Researcher: What is the target, and what are we starting from?

Modeller: The target is a DUF86 domain-containing protein from bacteria, and the sequence used here may be a single domain of it. The binder is a nanobody, a small one-domain antibody fragment that usually grips its target with three loops, CDR1, CDR2 and CDR3. Both the structures and the binding outcomes discussed here are computed by a prediction model; none is a laboratory measurement.

Target sequence: MKDRYIFIAAALESIELIQSYIEGYDLTGFLADRKTQDAVIRNLEIIGQALKDFGIETLLAEQPNMPWREIAGMRNVLAHEYLGVDSVMVWETVQTHLDTLQQALETIMEQPNL

Starting nanobody: EVQLVESGGGLVQPGGSLRLSCVGSGRINGIFEMGWYRQAPGQEPEFLARISFLGFITYADSVKGRFTISRDLAKSTVYLQMDYLKPEDTAVYYCNAVIGAGGEEAWGQGTQVTVSS

This is the structural model for those sequences.
């Protein structure tokens, strides 16, 4: 039970890495930097897998208003069949939702009965 | 270009319910968020609710607990269920969509909701 919290910590670490990687960027800079795009996308995958390994049903029980299934699979939602992941939508997801996800995971880390 | 069409407005008594619909068409693949605003005569527009393409939902405090946003992705449709309606909910209700990275938005023409005895 408590050993599963390493997955929440891993997701939080990947969130912080994304925040560090994009520090000082605007959309134009992000779209021009394939290495940073790849690093962000990889960390979104790590977050999704970590949430799955922790347990989506547990996440839903704790924070039922969060779209945990969609977050865990977000790389697939962001992907194009032909062109790979949509970098504009990646940028908007990171800018709009990453802080909310971070706060939800920090709250879960502070729950002793999980 | 994205076009939005609202429907479901009308006259309702206090305490009643209405469900608004917003159907999107055109270049809808780039829509990041869809949401609802309202504006009464002589008032500033008021944000009510939004839902992102990933399913993140935000409500204004003024309607939390009474209004519910939902979506049907297959129909490119967003709904606003409004319960326990009050006279102060009387306004024109607008659907909004945010397209991709920042700045570009689409708006519907609005649908009138009137809450009166």
């Amino acid at each position: 039970m408590k050993d599963r919290y390493i997955f929440i910590a891993a997701a939080l670490e990947s969130i912080e890495l994304i925040q560090s990687y994009i520090e000082g960027y605007d959309l134009t800079g992000f779209l021009a930097d394939r290495k940073t795009q790849d690093a962000v996308i990889r960390n979104l995958e790590i977050i999704g897998q970590a949430l799955k390994d922790f347990g989506i049903e547990t996440l839903l029980a704790e924070q039922p208003n969060m779209p945990w299934r969609e977050i865990a699979g977000m790389r697939n939602v962001l992907a194009h069949e032909y062109l790979g992941v949509d970098s504009v939508m990646v940028w908007e997801t990171v800018q709009t939702h990453l802080d909310t996800l971070q706060q939800a995971l920090e709250t879960i880390m502070e729950q002793p009965n999980l | 270009e994205v076009q939005l069409v609202e429907s479901g407005g009308g006259l309702v008594q206090p305490g009643g319910s209405l469900r608004l619909s917003c159907v999107g068409s055109g270049r809808i693949n780039g829509i990041f968020e869809m949401g609802w605003y309202r504006q009464a005569p002589g008032q500033e527009p008021e944000f009510l609710a939004r839902i992102s393409f990933l399913g993140f939902i935000t409500y204004a405090d003024s309607v939390k607990g009474r209004f519910t946003i939902s979506r049907d992705l297959a129909k490119s449709t967003v709904y606003l269920q409004m319960d326990y309606l009050k006279p102060e909910d009387t306004a024109v209700y607008y659907c909004n969509a945010v397209i991709g990275a920042g700045g570009e938005e689409a708006w519907g023409q609005g649908t009138q909701v009137t809450v009166s005895s």

Researcher: Where on the target does the nanobody sit?

Modeller: Mostly on helices. The site includes the target's Leu27, Glu70, Ile71, Met74, Val77, Leu78, Val88, Met89, Glu92, Thr93, Thr96, His97 and Thr100, with Met66 and Pro67 in loops. It is largely nonpolar, with threonines, a histidine and two acidic glutamates mixed in.

In the starting model, the binder's Phe32 in CDR1 lies against Met89, Glu92, Thr93, Thr96 and His97. From CDR2, Ser52 hydrogen-bonds to His97, Phe53 meets Val77, Leu78 and Met89, Leu54 meets Glu70, Met74 and Val77, and Phe56 covers Met66, Pro67, Ile71, His97 and Thr100. In CDR3, Ala101 touches Leu27. Numbering simply runs along each chain, not by an antibody scheme.

Researcher: The first variant has two edits: serine in place of Asn29 in CDR1, and alanine in place of Gly100 in CDR3. How does it do?

Modeller: It is more likely to bind, by the model, and becomes the best design so far. Residue 29 has no steady contact with the target before or after. Gly100 only grazes the target's Val88, Met89 and Glu92, whereas Ala100 rests against Glu92. The added methyl group may help by giving the loop a little more surface there, but the edits came together, so the gain can't be assigned to either.

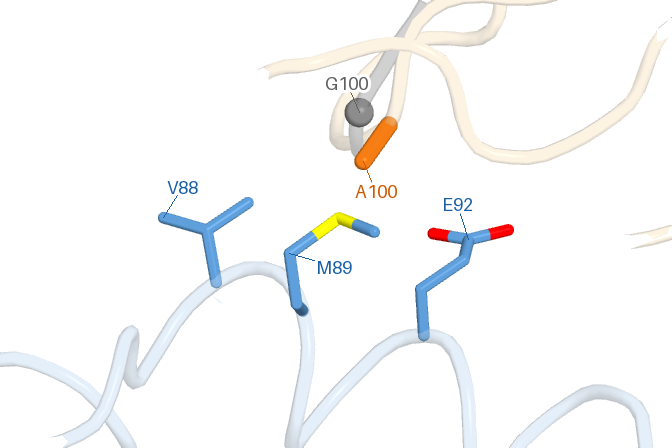
Alanine in place of Gly100, with the old side chain in gray, the new one in orange and the target's Val88, Met89 and Glu92 in blue. Dashes in these pictures mark polar contacts in a single prediction; the text goes by what most predictions agree on, which may be fewer bonds.

Researcher: Next, a single edit in CDR2: isoleucine in place of Leu54. Both are nonpolar and the same size. What happens?

Modeller: Predicted affinity falls sharply, so Leu54 stays. Leucine touches the target's Glu70, Met74 and Val77; with isoleucine, the model no longer gives a binding pose it trusts, so there are no new contacts to read. Since size and polarity match, the likely difference is shape: isoleucine branches closer to the backbone.

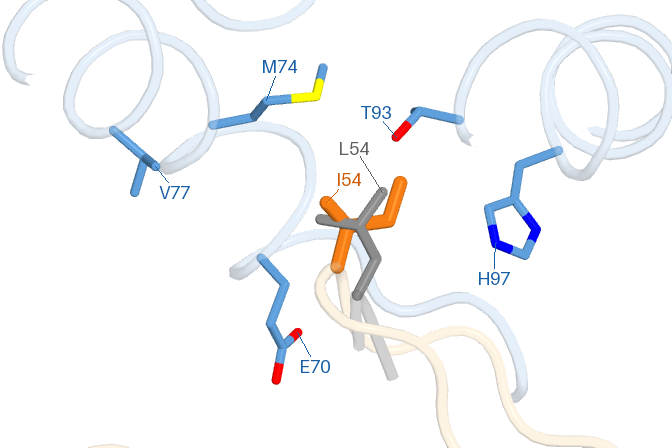
Isoleucine in place of Leu54, near the target's Glu70, Met74, Val77, Thr93 and His97.

Researcher: Now two neighbours in CDR2 change: leucine in place of Ser52 and alanine in place of Phe53.

Modeller: This variant is far less likely to bind, by the model, and is not kept. In the best design so far, Ser52 touches and hydrogen-bonds to the target's His97, while Phe53 covers Val77, Leu78 and Met89. The variant has no reliable pose. One plausible reading is that it gives up a polar side chain beside a histidine and a large aromatic one beside nonpolar residues, though the pair can't show which loss matters more.

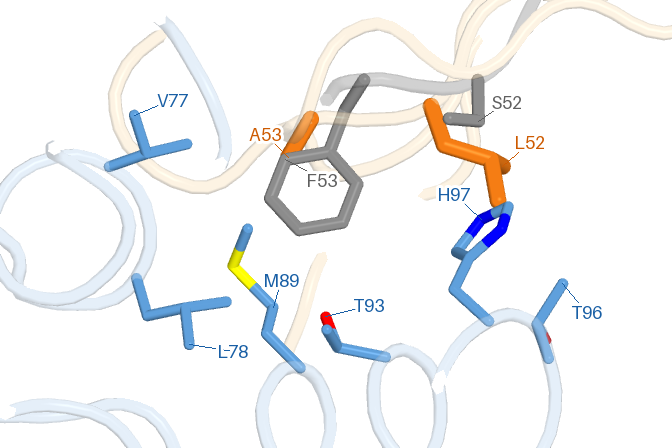
Leucine in place of Ser52 and alanine in place of Phe53, near the target's Val77, Leu78, Met89, Thr93, Thr96 and His97.

Researcher: What if alanine in place of Phe53 is combined with valine in place of Leu54?

Modeller: Again, a large drop in predicted affinity, and the best design so far stands. Phe53 had met the target's Val77, Leu78 and Met89, and Leu54 had met Glu70, Met74 and Val77. Neither replacement is placed with any confidence. Both new side chains are smaller, so the variant probably covers less of this nonpolar surface; the two effects remain tangled.

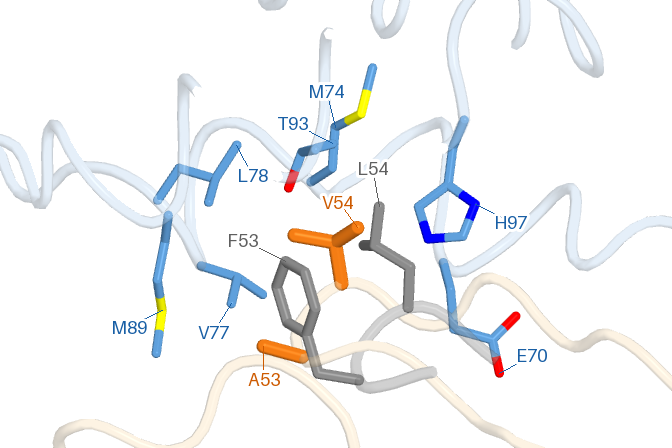
Alanine in place of Phe53 and valine in place of Leu54, near the target's Glu70, Met74, Val77, Leu78, Met89, Thr93 and His97.

Researcher: Moving to CDR3, take arginine in place of Val98, on its own.

Modeller: Predicted affinity rises, and the edit is carried forward. Val98 makes no steady contact with the target, but Arg98 forms a salt bridge with Glu92. The inference is simple: a positive side chain suits an acidic neighbour, where valine has no charge to offer. As this is a single edit, the predicted gain belongs to it.

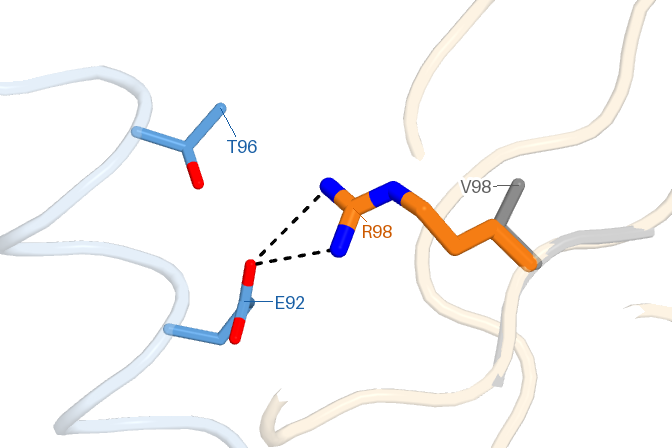
Arginine in place of Val98, near the target's Glu92 and Thr96.

Researcher: With Arg98 in place, consider serine in place of Gly30 in CDR1 together with tyrosine in place of Phe53 in CDR2.

Modeller: The model sees next to no change in binding, so neither edit is adopted. Residue 30 only brushes the target's Met89, as glycine or as serine. Tyr53 keeps Val77 and Met89, loses Leu78 and gains a hydrogen bond to Thr93. Tyrosine keeps the aromatic ring and adds a hydroxyl, so the gain and loss here may roughly cancel.

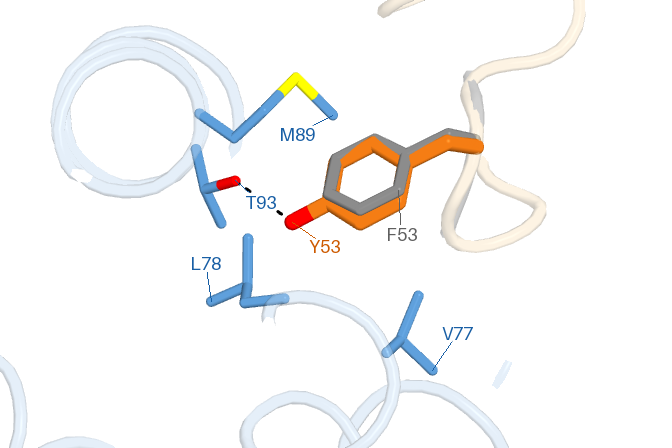
Tyrosine in place of Phe53, near the target's Val77, Leu78, Met89 and Thr93.

Researcher: Does CDR1 take two edits at once: histidine in place of Ser29 and tyrosine in place of Phe32?

Modeller: By the model, this variant is much less likely to bind, and it is dropped. Ser29 has no steady contact to lose. Phe32 does: it lies against the target's Met89, Glu92, Thr93, Thr96 and His97. Without a dependable pose for the variant, its contacts can't be compared. Tyrosine's extra hydroxyl may be awkward in such a crowded spot, but His29 could also be to blame.

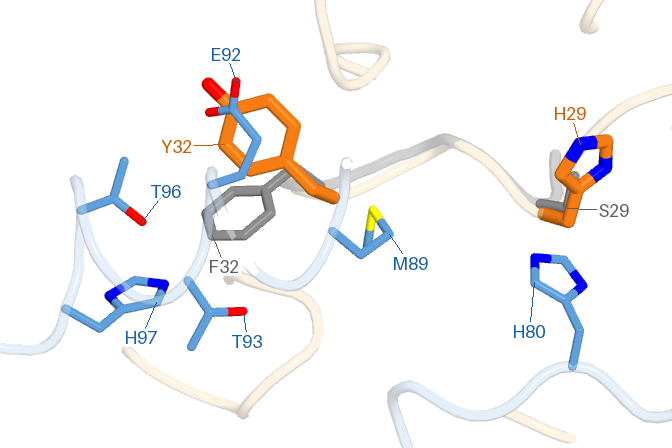
Histidine in place of Ser29 and tyrosine in place of Phe32, near the target's His80, Met89, Glu92, Thr93, Thr96 and His97.

Researcher: Here is tyrosine in place of Phe32 again, this time with tyrosine in place of Leu54.

Modeller: Predicted affinity drops steeply once more, leaving the best design so far unchanged. Phe32 has the same five target neighbours as before, and Leu54 now sits against Glu70 and Met74. The model can't settle on where either tyrosine goes. At position 54, tyrosine is larger and more polar than leucine, which may suit the site poorly, but this pair doesn't separate the two edits.

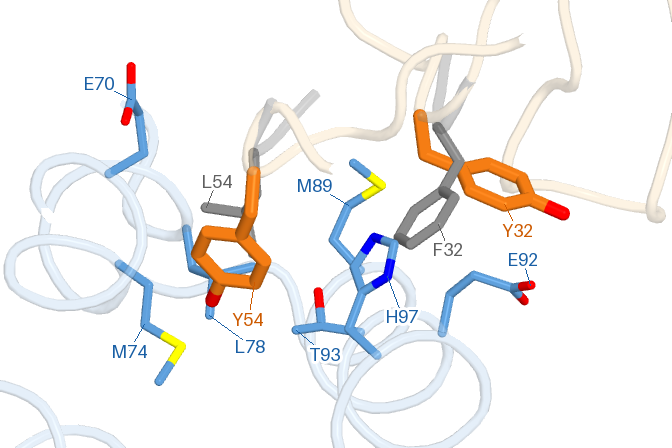
Tyrosine in place of Phe32 and of Leu54, with the variant laid onto the earlier design's pose, near the target's Glu70, Met74, Leu78, Met89, Glu92, Thr93 and His97.

Researcher: Back in CDR3, a single edit: threonine in place of Gly102.

Modeller: Binding is predicted to stay about level, so the edit is not taken up. Neither glycine nor threonine at 102 has a steady contact with the target. Elsewhere, the binder's Leu54 picks up a contact with Thr93, without a visible benefit. A residue that doesn't touch the target would be expected to have little direct effect.

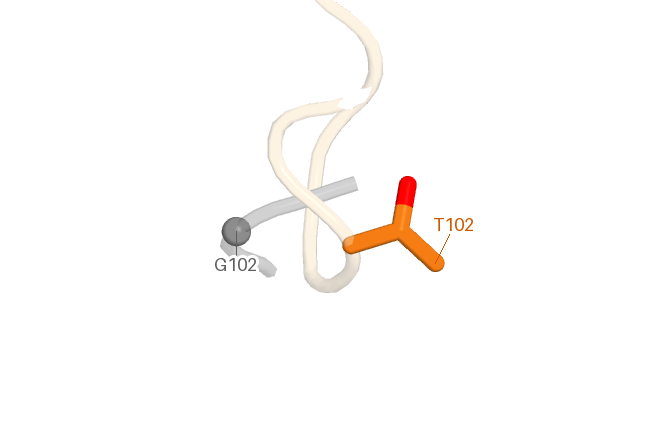
Threonine in place of Gly102, with no target residue close enough to be drawn.

Researcher: Tyrosine in place of Phe53 returns, now paired with phenylalanine in place of Ala100 in CDR3.

Modeller: This one is far less likely to bind, by the model, and is set aside. Oddly, the contacts look healthy. Tyr53 keeps the target's Val77, Leu78 and Met89 and adds a hydrogen bond to Thr93, while Phe100 still touches Glu92, as Ala100 did. The contacts don't explain the fall. Tyr53 was tolerated alongside Ser30, so suspicion leans towards the much bulkier Phe100, but it was not tried alone.

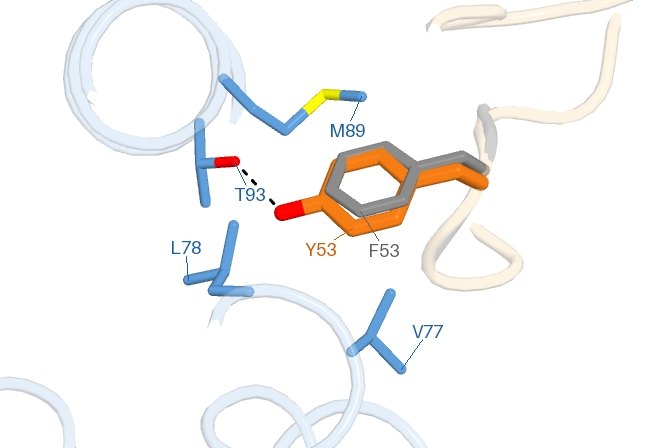
Tyrosine in place of Phe53, near the target's Val77, Leu78, Met89 and Thr93.

Researcher: Two CDR2 aromatics go next: serine in place of Phe53 and leucine in place of Phe56.

Modeller: A large predicted loss of affinity, and both phenylalanines remain. Phe53 covers the target's Val77, Leu78 and Met89; Phe56 covers Met66, Pro67, Ile71, His97 and Thr100. The variant's pose is too uncertain to read. Losing two aromatic rings from a mostly nonpolar area is a reasonable explanation, with no way to divide the blame.

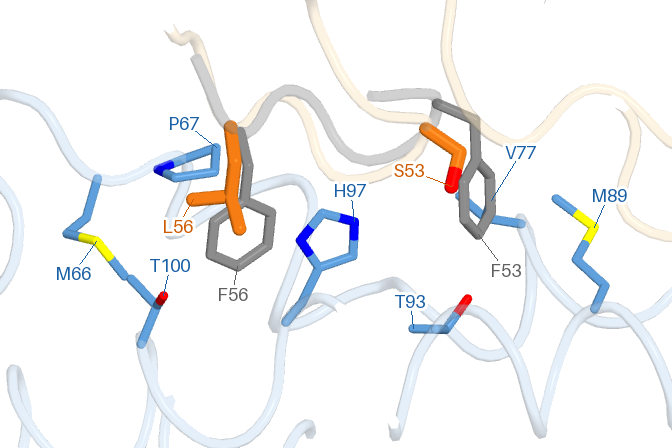
Serine in place of Phe53 and leucine in place of Phe56, near the target's Met66, Pro67, Val77, Met89, Thr93, His97 and Thr100.

Researcher: And serine in place of Gly30, by itself?

Modeller: No real difference in predicted binding, so glycine stays. Either residue makes only a marginal contact with the target's Met89. The small hydroxymethyl group of serine seems to find nothing useful to do here.

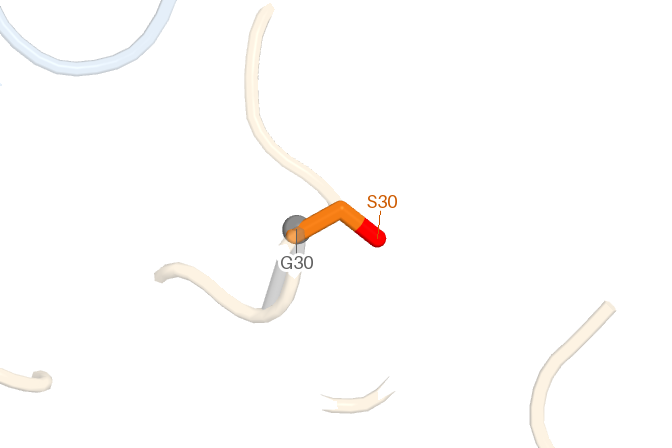
Serine in place of Gly30, with no target residue close enough to be drawn.

Researcher: Now adjacent CDR3 edits: glycine in place of Ala101 and threonine in place of Gly102.

Modeller: Predicted affinity rises, and this variant becomes the best design so far. On the contact list, little moves: the backbone of residue 101 hydrogen-bonds to the target's Glu92 before and after, and residue 102 stays clear of the target. Thr102 alone made no difference on this same background, so the gain points to Gly101, either by itself or in combination with Thr102. The contacts don't show why.

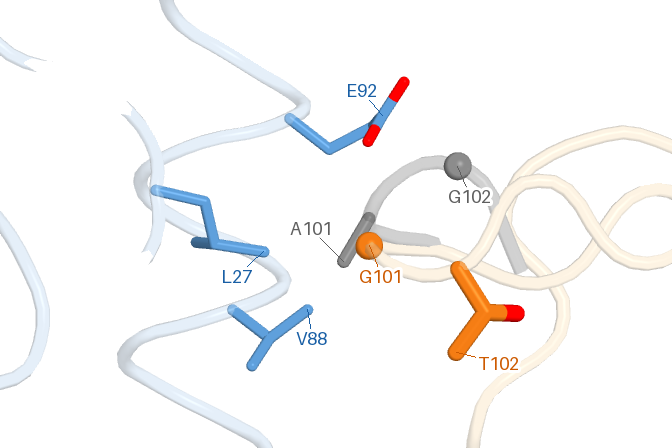
Glycine in place of Ala101 and threonine in place of Gly102, near the target's Leu27, Val88 and Glu92.

Researcher: From that new design, try alanine in place of Gly55 in CDR2 and isoleucine in place of Ala100 in CDR3.

Modeller: The variant is much less likely to bind, by the model, and goes no further. Yet it gains contacts. Gly55 just reaches the target's Pro67, while Ala55 rests on Glu70; Ala100 touches Glu92, while Ile100 touches Val88, Met89 and Glu92. More contact does not mean better predicted binding. The added bulk may disturb the fit, but the listed contacts don't show it, and either edit could be responsible.

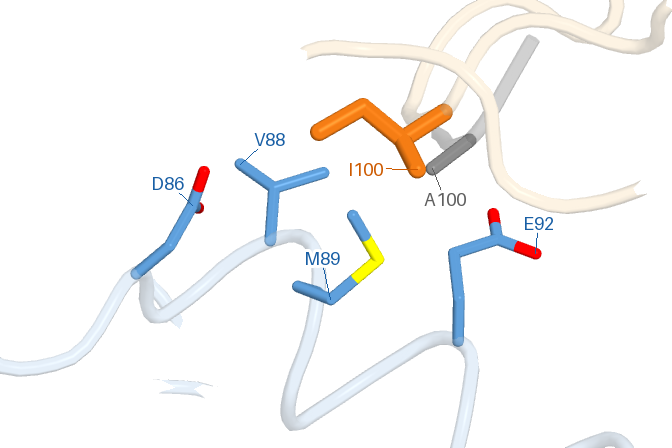
Isoleucine in place of Ala100, near the target's Asp86, Val88, Met89 and Glu92.

Researcher: What about tyrosine in place of the new Gly101, alone?

Modeller: Predicted affinity falls a long way, and Gly101 is retained. The backbone hydrogen bond from residue 101 to the target's Glu92 disappears, and Tyr101 lies against Val88 instead. The large side chain probably can't be accommodated while that bond is kept. With only one edit, the loss is clearly tied to this position.

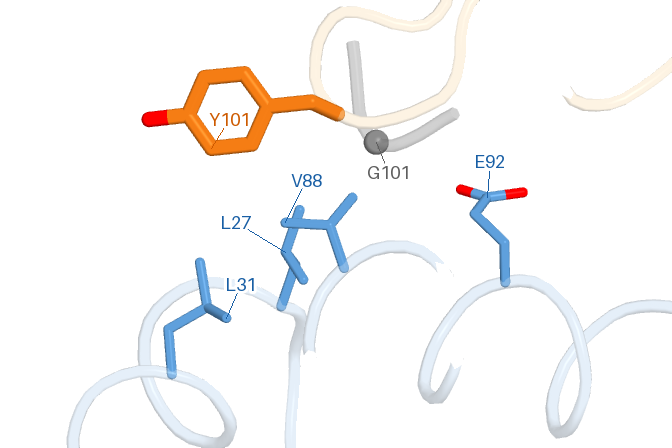
Tyrosine in place of Gly101, near the target's Leu27, Leu31, Val88 and Glu92.

Researcher: Then glutamine in place of Phe56 in CDR2, with serine in place of Ala100 in CDR3.

Modeller: Far less likely to bind, by the model; the best design so far holds. Phe56 spans the target's Met66, Pro67, Ile71, His97 and Thr100, and Ala100 touches Glu92. Neither new residue has a position the model stands behind. Glutamine is polar and lacks a ring, so it is probably a poor match for the nonpolar part of that patch, though Ser100 may contribute.

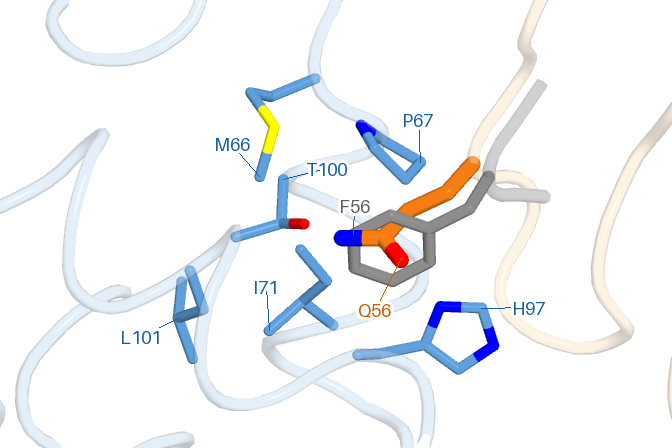
Glutamine in place of Phe56, near the target's Met66, Pro67, Ile71, His97, Thr100 and Leu101.

Researcher: Serine in place of Gly30 was tested before Gly101 and Thr102 arrived. Does it behave differently on the current design?

Modeller: It doesn't: predicted binding is essentially unchanged, and the edit is left out. The contact with the target's Met89 is as slight with serine as with glycine. Two backgrounds now agree that this position has little influence between these two residues.

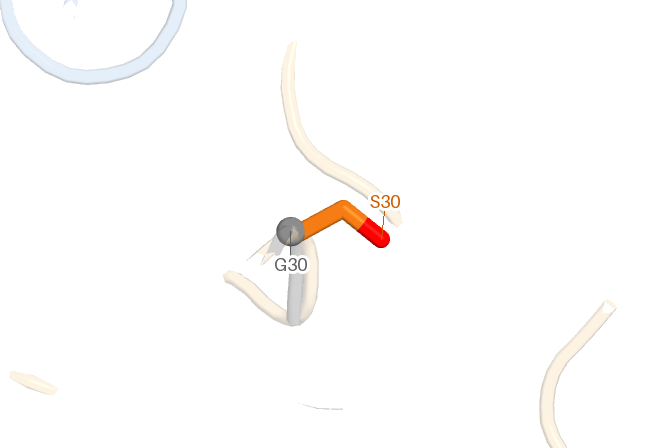
Serine in place of Gly30 on the updated design, with no target residue close enough to be drawn.

Researcher: Isoleucine in place of Leu54 also comes back, together with asparagine in place of Ala100.

Modeller: Predicted affinity falls heavily, so neither edit is kept. Leu54 touches the target's Glu70, Met74 and Thr93; Ile54 retains only Met74. Asn100 leaves Glu92 for Val88 and Met89, and the binder's Phe32 loses His97. Ile54 was harmful alone on an earlier design, so it may well account for much of this, again perhaps through its shape. Asn100's share is unknown.

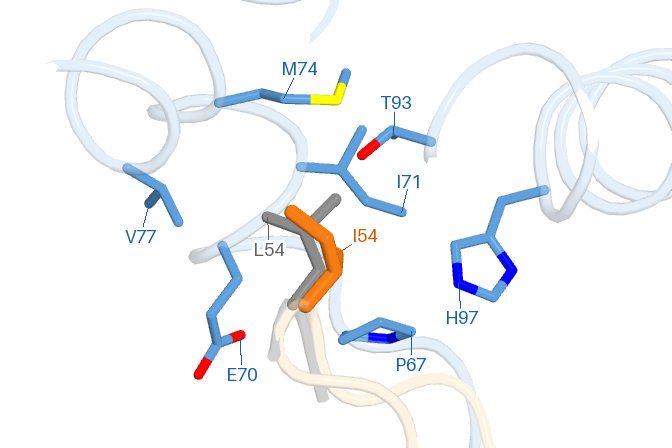
Isoleucine in place of Leu54, near the target's Pro67, Glu70, Ile71, Met74, Val77, Thr93 and His97.

Researcher: So which design is the overall best?

Modeller: The one carrying Ser29, Arg98, Ala100, Gly101 and Thr102. It is far more likely to bind than the starting nanobody, by the model, and its predicted interface is held with moderate confidence.

Best nanobody: EVQLVESGGGLVQPGGSLRLSCVGSGRISGIFEMGWYRQAPGQEPEFLARISFLGFITYADSVKGRFTISRDLAKSTVYLQMDYLKPEDTAVYYCNARIAGTGEEAWGQGTQVTVSS

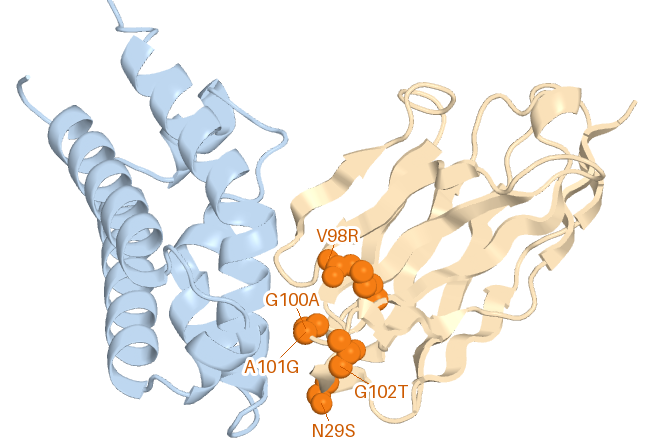
The whole complex, with the target in pale blue, the binder in pale orange and the side chains that differ from the start as orange spheres.

Researcher: What does this target want from a binder?

Modeller: The predictions favor a mostly nonpolar, aromatic CDR1 and CDR2 surface, joined by a CDR3 that answers Glu92.

In CDR2, Leu54 has the clearest case: isoleucine alone is strongly disfavored, and valine and tyrosine appear only in failing pairs. Phe56 seems to need its large aromatic ring over Met66, Pro67 and Ile71, since the variants with leucine or glutamine fail, though always with a second edit. Position 53 also appears to want an aromatic. Tyrosine is tolerated in one pair and fails in another, while alanine and serine occur only in losing pairs. Ser52, beside His97, is best kept small and polar, on the evidence of one double edit. In CDR1, Phe32 is the safer choice, because both variants with tyrosine there do badly, while Gly30 can become serine without much consequence.

In CDR3, Arg98 is the best-supported gain, pairing its positive charge with the target's Glu92. Position 101 favors glycine, whose backbone also bonds to Glu92; tyrosine there is strongly disfavored. Position 100 looks best with small, nonpolar alanine: phenylalanine, isoleucine, serine and asparagine all sit in failing variants, but never alone. Thr102 is neutral by itself.

What to avoid, then, is trimming the CDR2 phenylalanines, reshaping Leu54 or adding bulk at 101. Nor should extra contacts be taken as proof of improvement, since some variants keep or gain them and still lose predicted affinity.